The target, a bacterial four-helix bundle protein: MGKQYTDLDVWKNSRSLANKIYEITKGFPKEEIFGLTSQMRRAGVSIPSNIAEGCGRQYSKDAIQFFFVARGSLYELETQLYIASDQGYISIDEITKCLEEVTKCKQLINGFIIYYKSLKARTTNND

The starting antibody Fv: VH: QVQLVQSGAEVRKPGASVKVSCKASGDSFSNAAYSWVRQAPGQGLEWMGGIIPLLGIINYAQAFQGRVTITANESTSTAYMELSSLRSEDTAIYYCARSKSFDYILAYWGAGTLVTVSS VL: DIQMTQSPSTLSASIGDRVTITCRASEGISNDLAWYQQKPGKAPKLLIYKASTLQSGAPSRFSGSGSGTDFTLTISSLQPDDFATYYCQQGYSETLTFGGGTKLEIK

The predicted pose of the binder on its target:
């Protein structure tokens, strides 16, 4: 891969999901500012952030550990979406759309992990 | 059982472009790597490039960088290879091949597409 | 790109012979090597992957060995169906490369 991580579908889709979380949490009650709102935004940003950091690592085994963290943050965010729906903070239509993006991100992260495991040559970033 | 069906033979003049298709069936289209490999008459196998549709990853052999474009359409389960600025030495059979997964093991092959470049 | 050097380029052998074809990589490729068989007018067919794993449906008389830079394909007892051209291929890097091929001919 001679391309920048910003060209990767796994990063683009997780960035899009993070932006969606910021949009839907704008409507959350103010008492959630340091609760669910903050937690969901942190989890959402963590996904593309850990993908990018993994792409910056010299060794594939180190990179994959960051992709595991991104996947963990995705599951955390998925759980928080269900909780937000249970509290009535987001509509059935909103959670349905978010979960479709979560599913796409799961597929992309898992595929990316498999790709890195199969690719023995490391990818280097020229900074 | 994976099947790869390639488009029919093509004849082109030097300087033109050609686009070859490879329709996959029998398994998930997006969960594999698709490679294009050519073979000129009496010559060996030459890898041109490949695509992993799910991940949006495309790699080209250095010899073809700038002349080859590899794409995929997930809704039709079809991979494409377009070669531009054709020369007579581009006369060859063009194969598509599919891996079992995101690896570089070319487990499934199309029957090939003959492209003839002559003036 | 990783260079793959096959030898010999042509090999004449008789039915029943033990045949050995070699492949050398310009740098270490671990066990990420595959062998393909190609008959005239047909697409290549995967025989062996990961240097030594026999592809499903391939005859057991085919075996592969090696790791790093030096690899060998062996046919233990040559059959009429085995007269073909054989290619090695590295899958270690993002850009795949094939060896030049070995044409196995009847003596």
């Amino acid at each position: 891969m001679g391309k920048q991580y910003t060209d990767l579908d796994v990063w683009k889709n997780s960035r899009s999901l993070a932006n969606k979380i910021y949009e839907i949490t704008k409507g959350f009650p103010k008492e959630e500012i340091f609760g669910l709102t903050s937690q969901m935004r942190r989890a959402g940003v963590s996904i593309p952030s850990n993908i990018a950091e993994g792409c910056g690592r010299q060794y594939s085994k180190d990179a994959i550990q960051f992709f595991f963290v991104a996947r963990g943050s995705l599951y955390e965010l998925e759980t928080q979406l269900y909780i937000a729906s249970d509290q009535g903070y987001i509509s059935i239509d909103e959670i349905t759309k978010c979960l479709e993006e979560v599913t796409k991100c799961k597929q992309l992260i898992n595929g990316f992990i498999i790709y890195y495991k199969s690719l023995k040559a490391r990818t280097t970033n020229n900074d | 059982q994976v099947q790869l069906v390639q488009s029919g033979a093509e004849v082109r003049k030097p300087g033109a472009s050609v686009k070859v298709s490879c329709k996959a069936s029998g398994d998930s289209f997006s969960n594999a790597a698709y490679s294009w490999v050519r073979q000129a008459p009496g010559q060996g196998l030459e890898w041109m490039g490949g695509i992993i549709p799910l991940l949006g990853i495309i790699n080209y052999a250095q010899a073809f960088q700038g002349r080859v474009t590899i794409t995929a359409n997930e809704s039709t389960s079809t991979a494409y290879m377009e070669l531009s600025s054709l020369r007579s030495e581009d006369t060859a059979i063009y194969y598509c091949a599919r891996s079992k997964s995101f690896d570089y093991i070319l487990a499934y092959w199309g029957a090939g597409t003959l492209v003839t470049v002559s003036s | 790109d990783i260079q793959m050097t096959q030898s010999p380029s042509t090999l004449s052998a008789s039915i029943g012979d033990r045949v050995t074809i070699t492949c050398r990589a310009s740098e270490g490729i671990s066990n990420d090597l595959a062998w393909y068989q190609q008959k005239p007018g047909k697409a290549p067919k995967l025989l062996i992957y990961k240097a030594s794993t026999l592809q499903s449906g391939a005859p057991s008389r085919f075996s592969g060995s090696g790791s790093g830079t030096d690899f060998t394909l062996t046919i233990s007892s040559l059959q009429p169906d085995d007269f073909a051209t054989y290619y090695c291929q590295q899958g270690y890097s993002e850009t795949l490369t094939f060896g030049g091929g070995t044409k196995l001919e009847i003596k």

The site is one helix face (L108, G111, F112, I114, Y115, S118) and the loop after it (L119, K120, A121). The heavy chain covers the helix and the light chain meets the loop. Binder residues are prefixed H: or L: and numbered sequentially along each chain; unprefixed residues are the target's. Every structure and binding outcome here is computed, not measured.

The first mutant has L to D at position H:54, N to F at H:59 and D to Y at L:32. The old residues lie against L108, graze Y115 and form a salt bridge with K120, respectively. As for this trio, the binder ends up with weaker predicted binding. No reliable pose emerges; putting a charge against L108 and losing the salt bridge are both plausible costs.

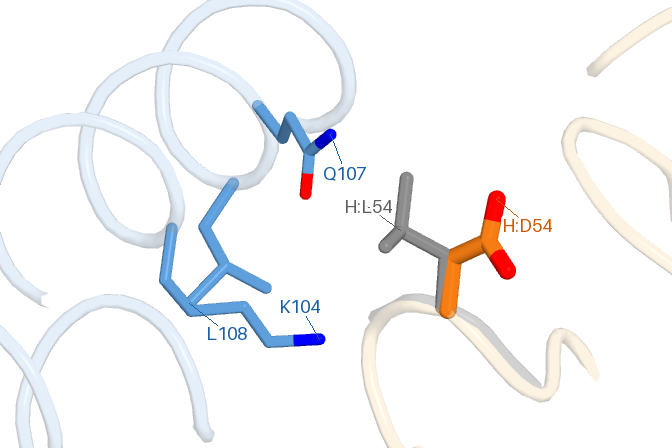
L to D at H:54, overlaid on the parent pose near K104, Q107 and L108, with the old side chain gray, the new one orange and target residues blue. In every panel, a dashed line is a polar contact in that particular model; the text goes by what most predictions agree on, which may be fewer bonds.

Next come I to L at position H:52, L to N at H:55, D to Y at L:32 and S to Y at L:93. H:I52 rests on Y115, H:L55 covers G111, F112 and Y115, L:D32 pairs with K120, and L:S93 has no steady partner. In silico, these replacements should lower affinity. The pose is uncertain, but polar asparagine seems a poor match for that hydrophobic patch.

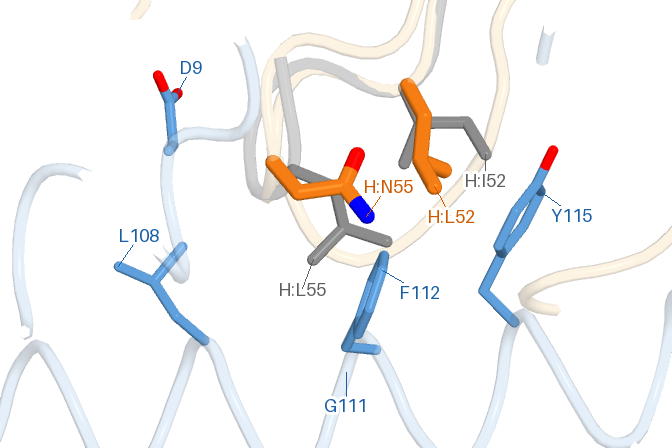
L to N at H:55 and I to L at H:52, overlaid on the parent pose near G111, F112 and Y115.

Another mutant combines I to L at position H:52 and L to Y at H:55, both on that patch, with N to R at H:59 and D to E at H:103, where the old residues brush Y115 and S118. With these introduced, predicted affinity falls. No convincing pose is available to single out a cause.

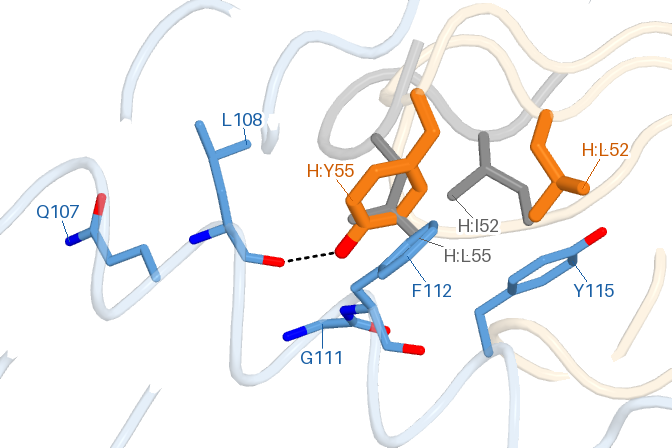
L to Y at H:55 and I to L at H:52, beside G111, F112 and Y115.

Now take L to F at position H:54, Y to W at H:104 and S to T at L:93. H:L54 contacts L108, H:Y104 skims Y115 and L119, and L:S93 is free. Here the binder ends up binding better in the model, and this becomes the parent sequence. H:F54 spans Q107 and L108, while L:T93 grazes L119. H:W104 and L:E94 both lie against Y115 and hydrogen-bond to it, and H:N59 adds another bond. Larger rings probably fill the interface better, though the credit is shared.

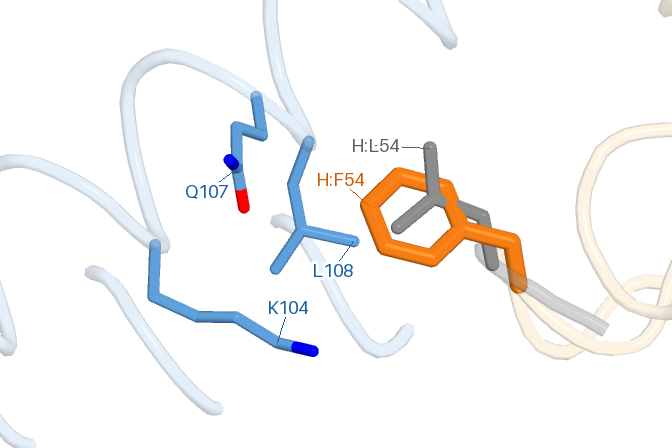
L to F at H:54, beside K104, Q107 and L108.

On that parent go F to Y at position H:54, I to Y at H:57, N to D at H:59 and D to Y at L:32. The old residues supply the Q107/L108 contact, packing on F112 and Y115, a hydrogen bond to Y115 and the K120 salt bridge. In silico, affinity should drop sharply. There is no trustworthy pose, perhaps because four working contacts are disturbed at once.

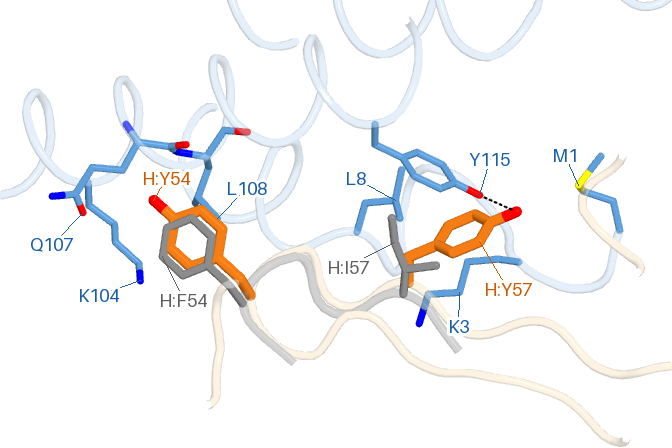
F to Y at H:54 and I to Y at H:57, near Q107, L108 and Y115.

The next set is A to G at position H:33, F to L at H:102, D to V at L:32 and G to R at L:91. H:A33 is free, L:D32 pairs with K120, and L:G91 just reaches S118. H:F102 covers G111, I114 and Y115, with a backbone hydrogen bond to S118. With these introduced, predicted affinity rises, giving a new parent sequence. H:G33 stays free, H:L102 keeps only G111, L:V32 grazes S118, and L:N31 loses a hydrogen bond to K120. L:R91 bonds to the S118 backbone, which may offset the losses, since arginine suits exposed carbonyls at a helix end.

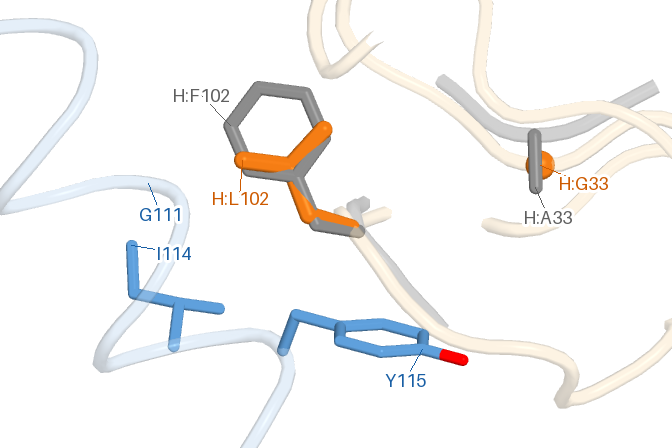
F to L at H:102 and A to G at H:33, with G111, I114 and Y115.

Then come L to G at position H:55, D to N at H:103, V to L at L:32 and Y to W at L:92. H:L55 fills the hydrophobic patch, H:D103 and L:V32 skim S118, and L:Y92 leans on K120. As for this combination, the binder ends up with far weaker predicted binding. The pose is unresolved; glycine presumably leaves the patch uncovered.

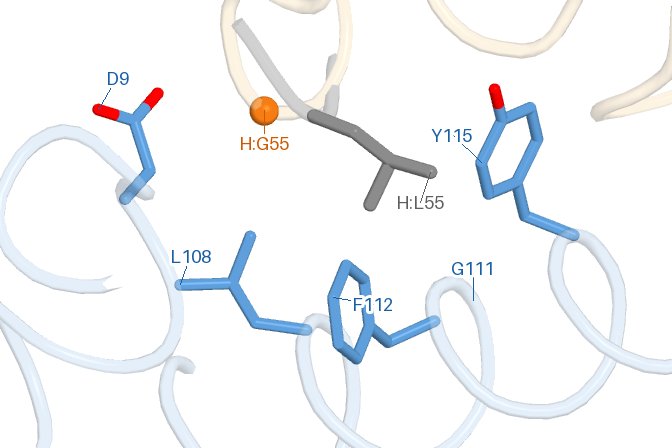
L to G at H:55, overlaid on the parent pose near G111, F112 and Y115.

F to L at position H:54 restores the original residue at the Q107/L108 contact. It comes with A to P at H:32, I to K at H:58 and N to Y at L:31, none of which has a steady partner. In silico, this should lower affinity greatly. No firm pose results. The lost ring may matter, but proline could also distort its loop.

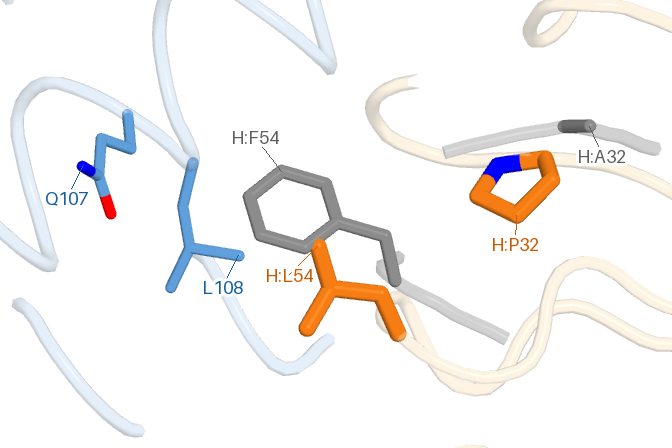
F to L at H:54 and A to P at H:32, overlaid on the parent pose with Q107 and L108.

Another mutant has F to R at position H:54, I to K at H:58, V to M at L:32 and R to G at L:91. H:F54 holds Q107 and L108, H:I58 is free, L:V32 brushes S118, and L:R91 bonds to its backbone. With these introduced, computed affinity falls steeply. H:R54 only grazes D9 and L108, H:K58 grazes K3, and L:G91 cannot make the bond. L:M32 and L:S30 settle against K120, apparently too little compensation.

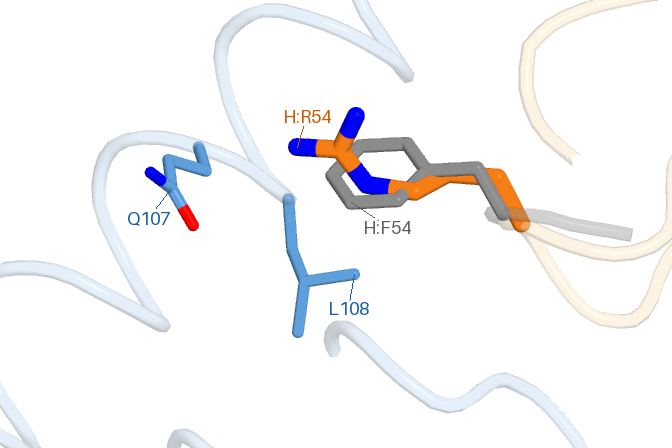
F to R at H:54, beside Q107 and L108.

Consider F to K at position H:54, S to D at H:101, L to I at H:102 and Y to F at L:92. The old residues meet Q107/L108, I114 (faintly), G111 and K120. The binder ends up binding much worse in the prediction. No dependable pose appears, though a charge facing L108 is again a suspect.

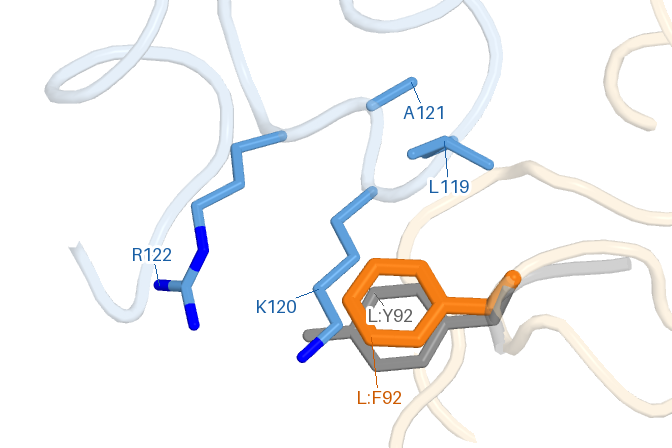
Y to F at L:92, overlaid on the parent pose near K120 and A121.

Next are I to D at position H:57, S to N at H:101, R to V at L:91 and Y to D at L:92. The old residues cover F112 and Y115, skim I114, bond to S118 and lean on K120. In silico, affinity should fall a long way. The pose is uncertain, but aspartate likely suits the aromatic patch poorly, and valine cannot replace arginine's bond.

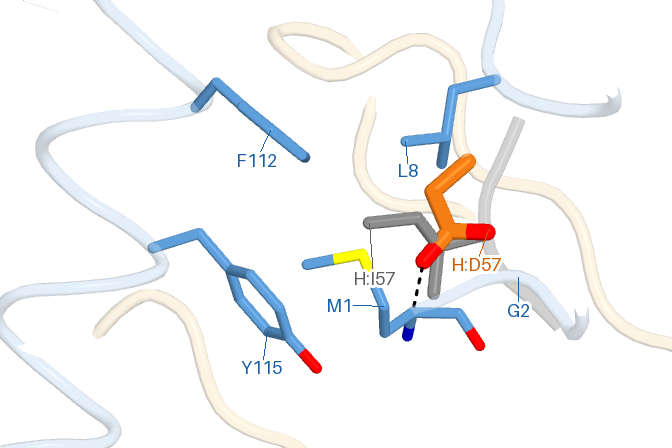
I to D at H:57, near F112 and Y115.

Now try L to F at position H:55, V to Y at L:32 and E to D at L:94. H:L55 sits on its patch, L:V32 grazes S118, and L:E94 bonds to Y115 and touches L119. With these introduced, predicted affinity drops heavily. Yet H:F55 keeps the patch and adds a backbone bond with D9, and L:Y32 lies along S118 to K120. L:D94 trades its old partners for a salt bridge with R122 and hydrogen bonds to T123. These contacts do not explain the loss.

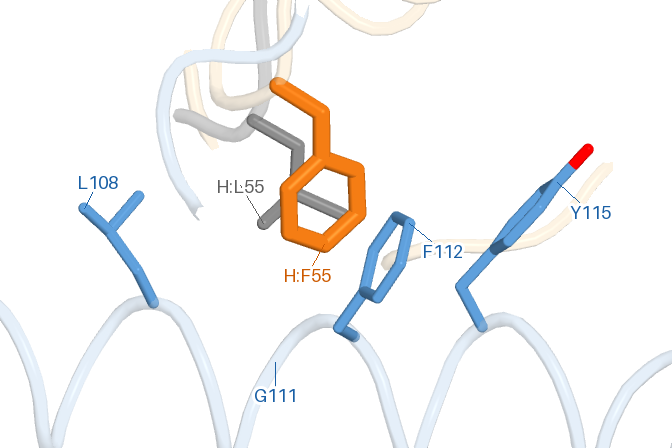
L to F at H:55, against G111, F112 and Y115.

Another set is K to D at position H:100, L to F at H:102, N to D at L:31 and R to D at L:91. H:K100 and L:N31 are free, H:L102 touches G111, and L:R91 bonds to S118. As for these, the binder ends up with weaker modelled binding. H:D100 stays free, H:F102 regains I114 and Y115, and L:D31 forms a salt bridge with K120, but L:D91 merely brushes L119. Losing the S118 bond may outweigh those gains.

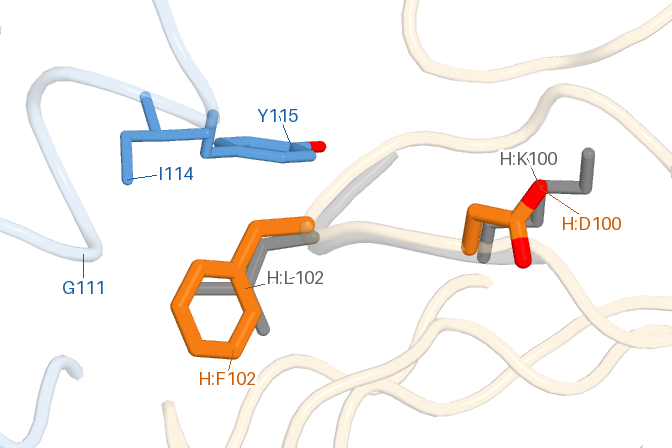
L to F at H:102 and K to D at H:100, with G111, I114 and Y115.

Then come F to Y at position H:54, D to W at H:103, N to V at L:31 and Y to R at L:92. H:F54 covers Q107 and L108, H:D103 skims S118, L:N31 is free, and L:Y92 rests on K120. In silico, this should lower affinity substantially. No reliable pose forms; arginine beside K120 could be repelled.

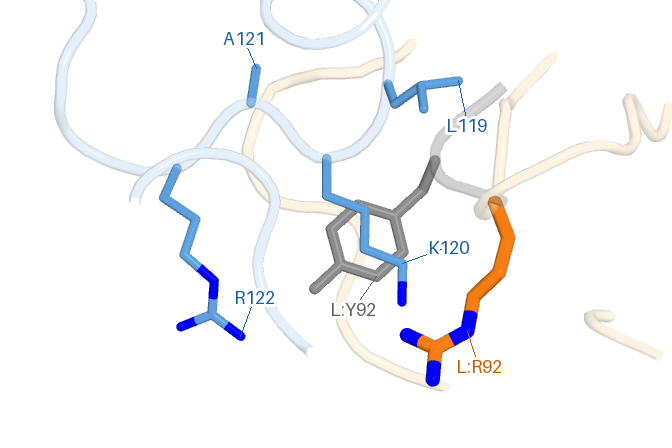
Y to R at L:92, overlaid on the parent pose near K120 and R122.

Take K to D at position H:100, L to M at H:106, S to D at L:30 and T to I at L:95, all residues without steady target contact. With these introduced, predicted affinity rises, and the mutant becomes the parent sequence. Neither heavy-chain replacement gains a partner, but L:D30 grazes K120 and L:I95 rests on T123. L:E94 leaves Y115 and L119 to bond with the T123 backbone. A longer grip on the loop and an acid near K120 may both help.

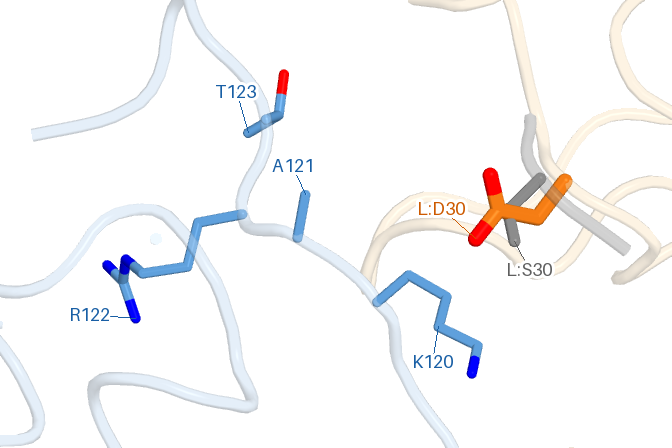
S to D at L:30, with K120, A121, R122 and T123.

That mutant is the best overall, with a confidently modelled interface and far better predicted binding than the start: VH: QVQLVQSGAEVRKPGASVKVSCKASGDSFSNAGYSWVRQAPGQGLEWMGGIIPFLGIINYAQAFQGRVTITANESTSTAYMELSSLRSEDTAIYYCARSDSLDWIMAYWGAGTLVTVSS VL: DIQMTQSPSTLSASIGDRVTITCRASEGIDNVLAWYQQKPGKAPKLLIYKASTLQSGAPSRFSGSGSGTDFTLTISSLQPDDFATYYCQQRYTEILTFGGGTKLEIK

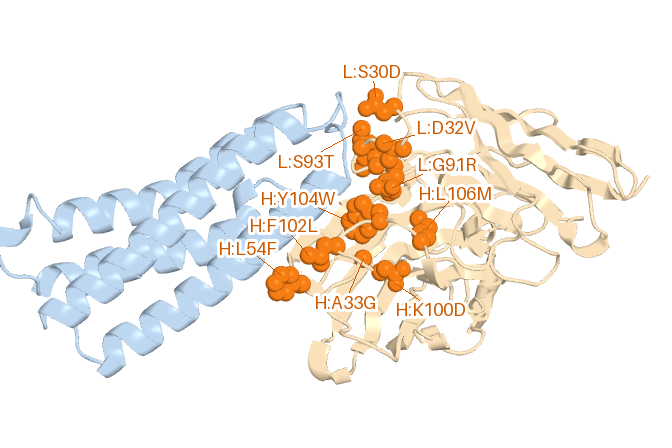
The final complex, with the target pale blue, the binder pale orange and side chains that differ from the start as orange spheres.

Since replacements always come in groups, the advice for each position is an inference. On the helix, the predictions favor hydrophobic cover: phenylalanine at H:54 over Q107 and L108, and aliphatic side chains at H:52, H:55, H:57 and H:102 across G111, F112 and Y115. They also favor hydrogen-bond partners for Y115 at H:N59 and H:W104, and arginine at L:91 for the S118 backbone. Along the loop, they favor L:V32 and L:Y92 against K120, with L:T93, L:E94 and L:I95 extending the contact to T123.

Avoid charge at H:54 or H:57, polar or missing side chains at H:55, and giving up L:R91 or L:Y92. Tyrosine at H:54 or L:32 appears only in mutants predicted to bind worse, and an added salt bridge is no guarantee of better predicted affinity.